User: Which surface of the target, a TPR repeat protein from Sphaerotilus, does this minibinder cover?

Target: MHTLNTSSLRRCLSVLVLAGAPLGTAWAGYDDGVVAYQRGRHDVALKEFADAAARGDARAQRSLGLMHERGEGVPRDPAQAAECYRKAIAQGLASAQYNLAFVTQAPQSGAPVAVHLATSRP

Starting binder: SFLERLERALDLLAEEDPEVVAEFSRRVDELLKTIDIDSPDAARKLYETYNQAIFNVEVRKALERR

Co-folded model of the target and the binder:
């Protein structure tokens, strides 16, 4: 039986992981989505965020959730948005906590909730 | 608890990315100048302001990394 512990094989494996491991360049994939979104290219942004989110980028998971929430590049789907936000929160992304709360507690008319929040900020 | 979730998110963001909190605070100051606080849209406008603050910071960081 042959064990795969030689240095050349480990270097090959490391190169394969780097070449095929977008998580090592997750900023590049997520960042490409951010720039595409800024430029109004929602189809490109959606694809980049979805790819990065599938690889576990929490920022991409939140951004993908926003696109589902707003119906940008995909039909509007608040339930799918909530799922994306939950994934981002599970990875410790604090910013998605407000997103999840908002989309799951969609405000009914007449509630001045924003007043308390705006007036209590430092 | 909705407001408590926002406050908790901002507290955690102050540790993780204080630039977002600063950008949000600046944008909230501008929002308060024009917003009808009693409007049913006020909560949504605040939420949009929050998301725009994060997006602005993320765009700047993405461009710096390129």
């Amino acid at each position: 039986m042959h064990t795969l512990n030689t240095s050349s094989l480990r270097r090959c494996l490391s190169v394969l992981v780097l070449a095929g491991a977008p998580l090592g360049t997750a900023w590049a994939g997520y960042d490409d989505g951010v720039v595409a979104y800024q430029r109004g290219r929602h189809d490109v942004a959606l694809k980049e965020f979805a790819d990065a989110a599938a690889r576990g980028d929490a920022r991409a998971q939140r951004s993908l959730g926003l696109m589902h929430e707003r119906g940008e590049g995909v039909p509007r789907d608040p339930a799918q948005a909530a799922e994306c936000y939950r994934k981002a929160i599970a990875q410790g992304l604090a910013s998605a906590q407000y997103n999840l709360a908002f989309v799951t507690q969609a405000p009914q008319s007449g509630a001045p909730v924003a007043v308390h929040l705006a007036t209590s900020r430092p | 608890s909705f407001l408590e979730r926002l406050e908790r998110a901002l507290d955690l963001l102050a540790e993780e990315d204080p630039e977002v909190v600063a950008e949000f605070s600046r944008r909230v100051d501008e929002l308060l100048k024009t917003i009808d606080i009693d409007s049913p849209d006020a909560a949504r406008k605040l939420y949009e302001t929050y998301n725009q603050a994060i997006f602005n910071v993320e765009v700047r960081k993405a461009l710096e990394r390129r």

Reply: It covers a largely helical face. The binder's third helix runs from the target's Tyr98 and Phe102, past Asn99 and Glu69, to Val34 and the acidic Asp31 and Asp32. Its first helix lies against the target's Ala94, Tyr98 and Leu117. All structures and binding effects here are computed estimates, with no experimental test behind them.

User: The starting binder is the current lead. Its Arg8 grazes target Gln97, and its Ala43 rests on target Pro107. Does R8L with A43P favour or disfavour binding?

Reply: It is predicted to do neither, so the lead stays. The binder shifts, Leu8 finds no steady partner, and Pro43 only brushes target Tyr98 and Phe102.

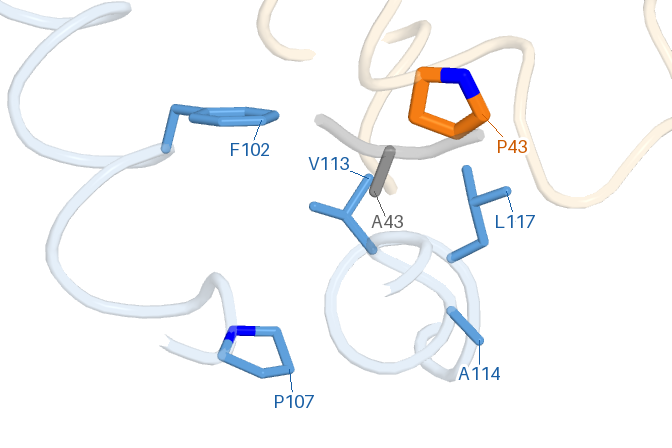
A43P is shown with the old side chain in gray, the new in orange, and target residues including Phe102 and Pro107 in blue. Each close-up shows one of several predicted models, with close polar atoms joined by dashes; the text counts only contacts that most of the models share.

User: Binder Asn51 hydrogen-bonds to target Arg62 and Asn99 and touches Leu66. Does N51M make the association less stable?

Reply: Yes, it is predicted to be less stable, and Asn51 stays. Methionine keeps the contact with target Leu66 but loses the hydrogen bonds, and the binder shifts. This site probably needs a polar group to pair with its neighbours.

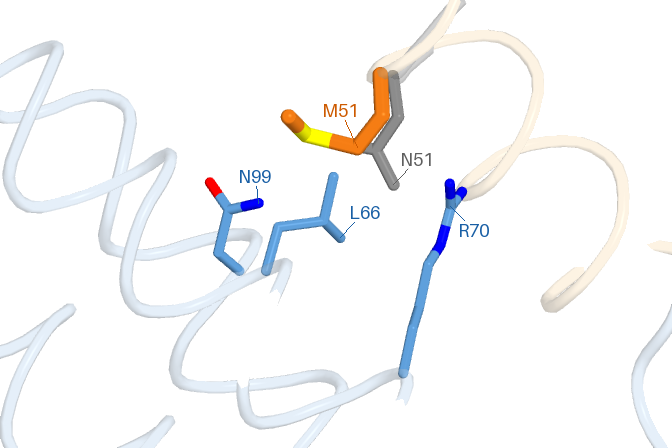
N51M is shown near target Leu66, Arg70 and Asn99, with the old binder laid onto the new pose.

User: Binder Glu7, in the first helix, hardly reaches target Leu117. Is E7P enhancing, neutral or detrimental for affinity?

Reply: Neutral in the prediction, so it is not kept. Pro7 has no lasting target contact, and the binder resettles, trading some contacts for others. Proline can disrupt a helix, but seems tolerated here.

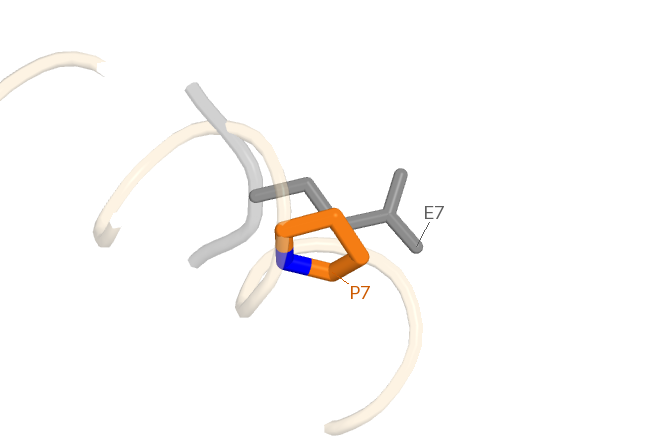
E7P is shown with no target residue close enough to draw.

User: Binder Ala42 has no steady contact, while Tyr47 hydrogen-bonds to target Glu69 and Asn99 and lies against Tyr98 and Phe102. Is binding weaker or stronger with A42L and Y47L?

Reply: Much weaker, by prediction, and both replacements are dropped. The mutant cannot be placed reliably on the target. Losing tyrosine's ring and hydroxyl is the likely cause, though Leu42 may contribute.

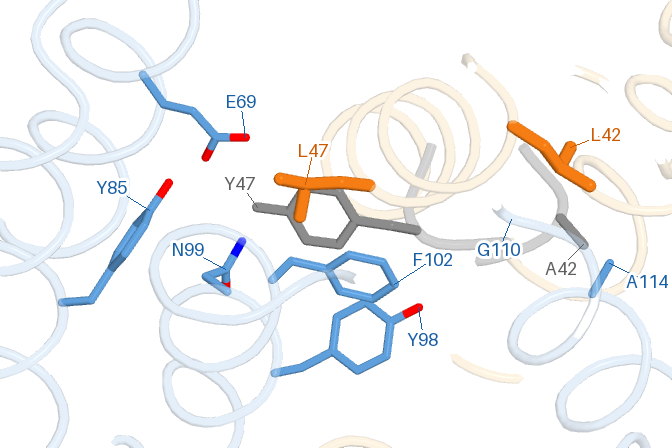
Y47L and A42L are shown with target residues including Glu69, Tyr98, Asn99 and Phe102.

User: What does A43P alone do for binding, replacing the alanine that meets target Pro107?

Reply: It is expected neither to help nor to hurt, so the lead is unchanged. Pro43 skims target Tyr98, Phe102 and Pro107. As the pose moves, binder Glu16 gains a hydrogen bond to the backbone of target Ala94, while binder Asn51 loses its bond to target Arg62, perhaps an even exchange.

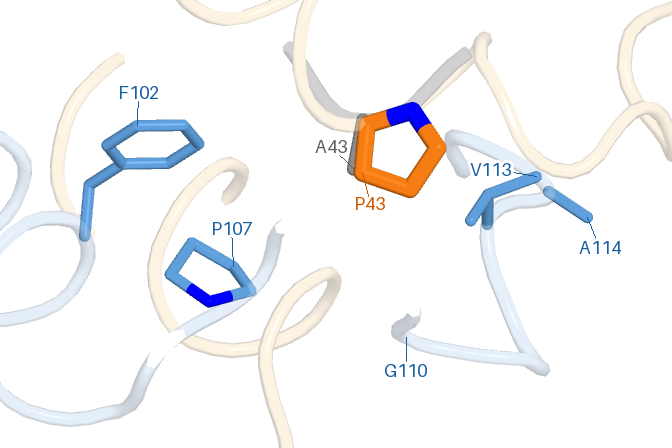
A43P is shown with target residues including Phe102, Pro107 and Val113.

User: Binder Ile37, in a loop, touches target Val115. Does combining I37V with A43P destabilise the complex?

Reply: No, computed stability is about the same, and neither is adopted. The shorter Val37 loses that contact and Pro43 meets the target only lightly, suggesting that the loop contact matters little in this pose.

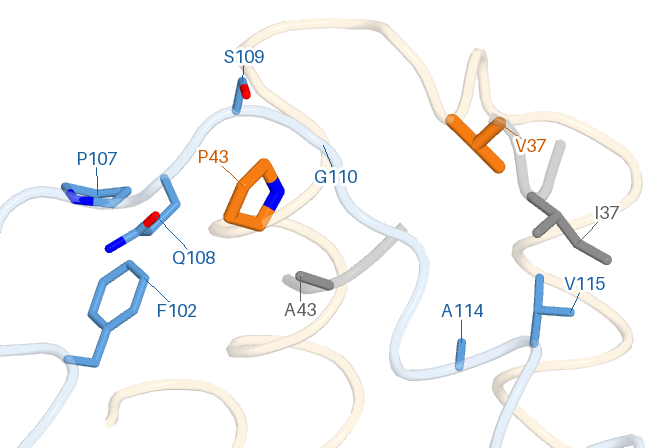
A43P and I37V are shown with target residues including Phe102, Pro107 and Val115.

User: Binder Phe55 lies against target Tyr37 and Gln38. Binder Arg66 forms a salt bridge with target Asp32, touches Val35 and sits near the like-charged Arg39. How would you classify F55Y with R66F?

Reply: Detrimental to predicted affinity, so the lead stands. Tyr55 keeps the same partners, while Phe66 retains target Val35 but loses the salt bridge, and the binder shifts. The missing charge may be responsible, but the replacements cannot be judged separately.

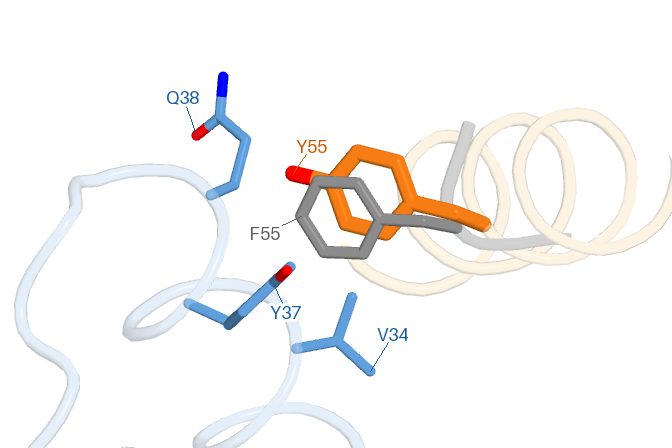
F55Y is shown with target Val34, Tyr37 and Gln38.

User: Binder Tyr50 sits against target Ser95 and Tyr98 and hydrogen-bonds to the Ser95 backbone. Weaker or stronger with Y50F?

Reply: Stronger in the prediction, and this mutant becomes the current lead. Phe50 keeps the packing without the hydrogen bond. Elsewhere, binder Val28 and Ile37 gain contacts with target Leu117 and Ala114, and binder Asp29 forms a salt bridge with target Arg121. The hydroxyl's bond may not have repaid the cost of taking it out of water.

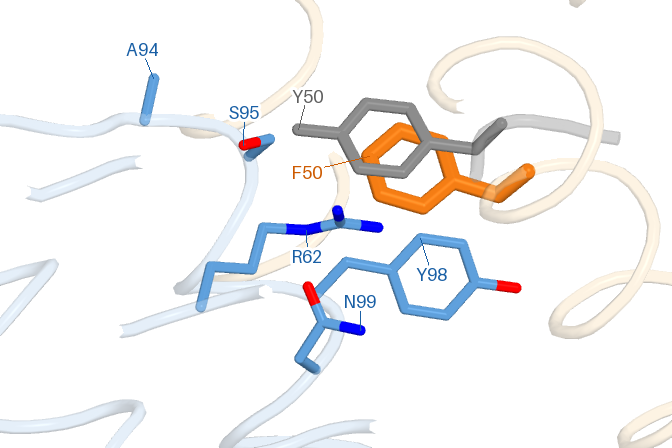
Y50F is shown with target residues including Ser95, Tyr98 and Asn99.

User: In this lead, binder Leu12 touches target Ala94. Is L12R favourable or unfavourable for binding?

Reply: Neither, as modelled, so Leu12 stays. Arginine still touches target Ala94, probably because its long hydrocarbon stem can stand in for leucine. A salt bridge appears between binder Glu48 and target Arg70, without evident benefit.

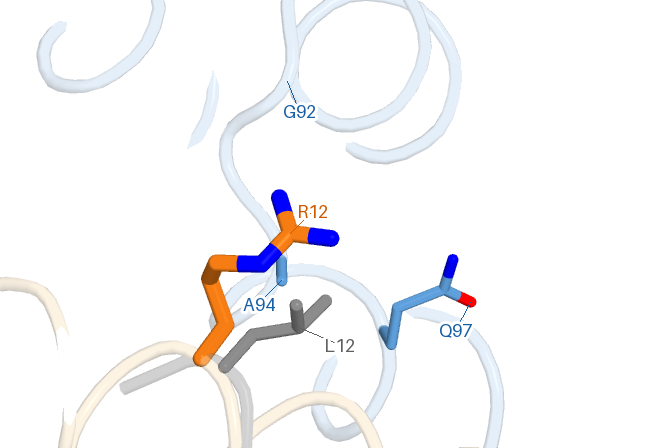
L12R is shown with target Gly92, Ala94 and Gln97.

User: Binder Arg66 still pairs with target Asp32 and touches Val35. Does R66W make the association less stable?

Reply: Yes, predicted stability falls sharply, and Arg66 stays. Tryptophan rests on target Asp32 without complementing its charge, and the contacts recently gained by binder Val28, Asp29 and Ile37 disappear. Together with the mutant containing R66F, this suggests that an aromatic ring suits this acidic patch poorly.

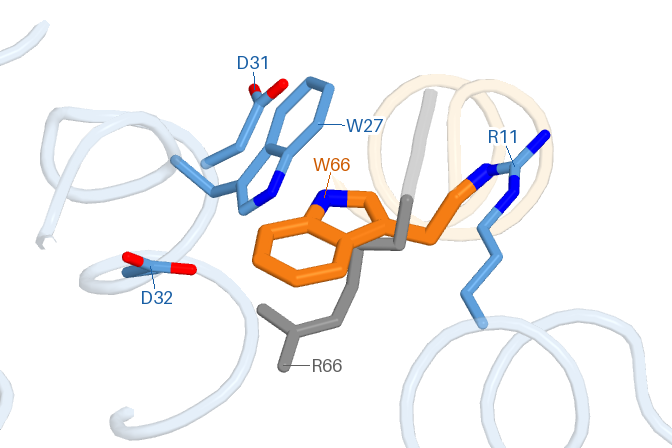
R66W is shown near target Arg11, Trp27, Asp31 and Asp32, with the old binder laid onto the new pose.

User: Binder Ala62 nestles against target Asp31 and Val34. Is A62E enhancing, neutral or detrimental?

Reply: Strongly detrimental to computed affinity, so it is discarded. No dependable bound arrangement emerges. Glutamate probably crowds a tight spot while bringing negative charge up against target Asp31.

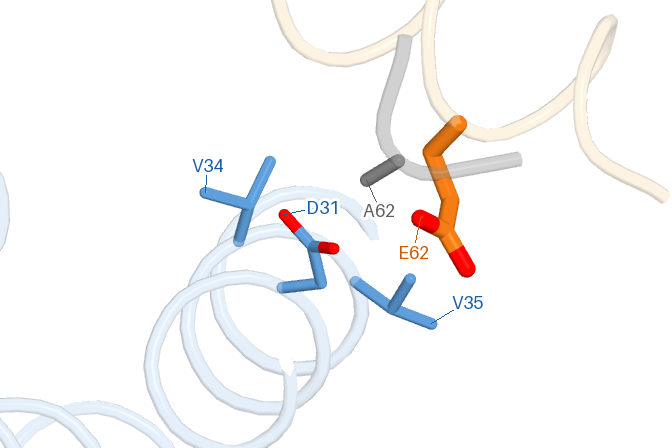
A62E is shown with target Asp31, Val34 and Val35.

User: In the current lead, binder Arg8 hydrogen-bonds to target Gln97, and binder Ala43 touches target Pro107. Do R8L and A43P weaken or strengthen binding here?

Reply: They strengthen predicted binding, and both join Y50F in the current lead. Leu8 meets target Tyr98, and Pro43 meets target Ala118. The pose shifts so that binder Ala9 and the backbone of binder Arg5 also engage Tyr98, while binder Phe2 leaves it. The new packing around that ring may explain the gain, though neither replacement can be credited alone. The same pair is neutral in the starting binder, so its value appears to depend on Phe50.

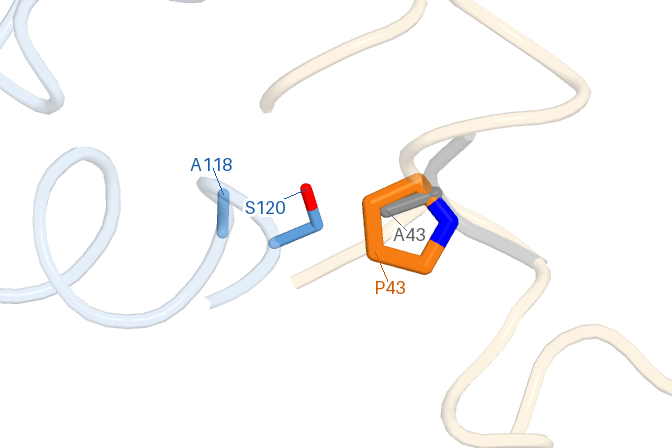
A43P is shown near target Ala118 and Ser120, with the old binder laid onto the new pose.

User: Binder Ile37 now has no steady target contact. Does I37V favour or disfavour binding?

Reply: It is predicted to disfavour binding greatly, so Ile37 stays. Valine has no steady partner either, but the pose changes: binder Arg5 loses its hydrogen bond to target Tyr98, and binder Leu8 and Leu12 leave target Tyr98 and Gln97, respectively. Local contacts do not explain why a replacement tolerated earlier costs so much here.

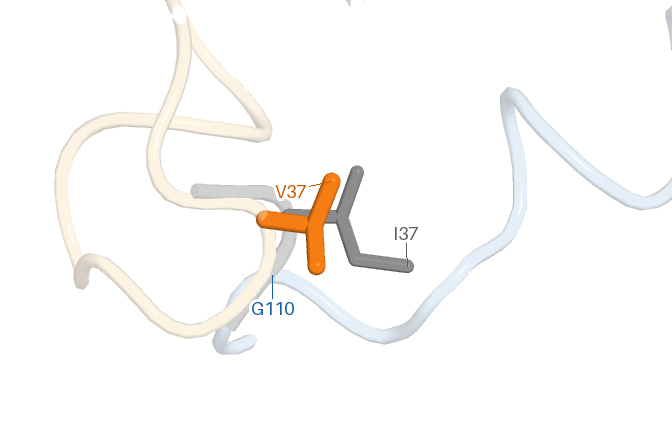
I37V is shown near target Gly110, with the old binder laid onto the new pose.

User: Binder Glu58 lies against target Tyr30 and forms a salt bridge with target Arg59. Is the complex less stable with E58Q?

Reply: Yes, far less stable as modelled, and the lead stands. Glutamine touches target Tyr30 and Val34 but loses the salt bridge, and the binder's first helix rearranges its contacts. Since the two side chains are similar in size, charge is the likely difference.

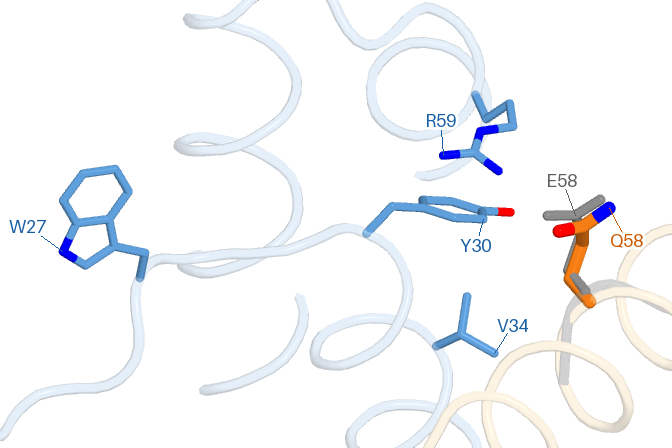
E58Q is shown with target Trp27, Tyr30, Val34 and Arg59.

User: Binder Phe55 contacts target Tyr37 and Gln38, while binder Leu63 just brushes target Val35. How does F55L with L63E rate for affinity?

Reply: Detrimental in the prediction, so neither is kept. Leu55 retains target Tyr37 but loses Gln38, Glu63 has no steady partner, and the binder shifts. Leucine may cover this patch less well than a ring, although the added charge could also matter.

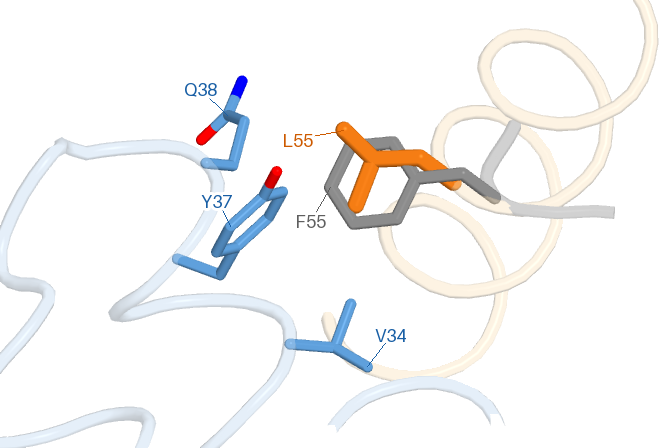
F55L is shown with target Val34, Tyr37 and Gln38.

User: Returning to binder Glu58, beside target Tyr30 and Arg59, is binding weaker or stronger with E58W?

Reply: It is expected to be much weaker, and Glu58 stays. Tryptophan touches target Tyr30, Val34 and Arg59, but the salt bridge is gone and binder Leu8 slips off target Tyr98. As with glutamine, packing apparently cannot make up for the negative charge.

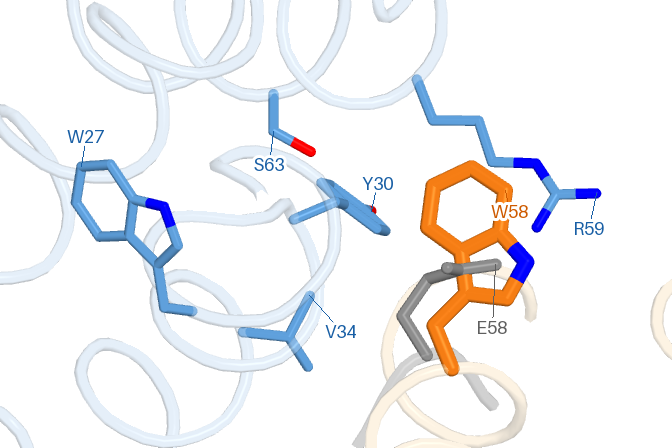
E58W is shown with target residues including Tyr30, Val34 and Arg59.

User: Which design is best overall?

Reply: The one carrying R8L, A43P and Y50F. It is predicted to bind far better than the starting binder, and its interface is modelled with confidence.

Final binder: SFLERLELALDLLAEEDPEVVAEFSRRVDELLKTIDIDSPDAPRKLYETFNQAIFNVEVRKALERR

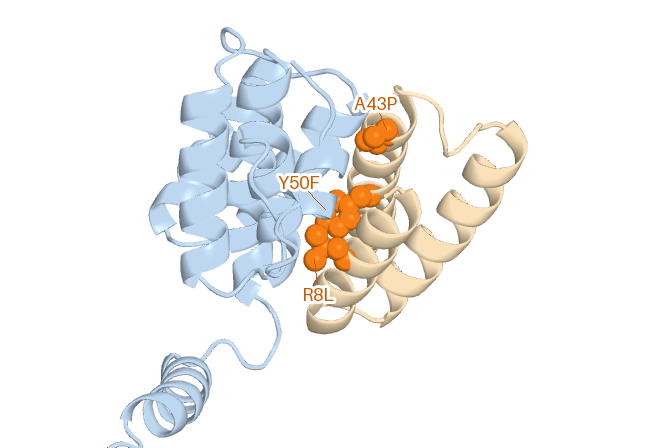
The final complex is shown with the target pale blue, the binder pale orange, and the R8L, A43P and Y50F side chains as orange spheres.

User: What does this target want from a binder?

Reply: The predictions favour an interface carried by the binder's third helix. Around target Tyr98, they favour Phe50, a ring without a hydroxyl, and Tyr47, which also hydrogen-bonds to target Glu69 and Asn99. Binder Asn51 supplies another polar partner for Asn99. With Phe50 present, the binder benefits from nonpolar Leu8 and Pro43 together.

Further along the binder, they favour a negative charge at 58 facing target Arg59, a small side chain at 62, and, less certainly, phenylalanine at 55. Arginine is preferred to an aromatic residue at 66, although in the final complex it is binder Arg65 that forms a salt bridge to the acidic patch, at target Asp31.

The predictions argue against removing the hydrogen-bonding groups at 47 and 51, neutralising 58, or putting a larger, acidic residue at 62. They also discourage shortening Ile37 in the final binder, even though it makes no steady contact with the target.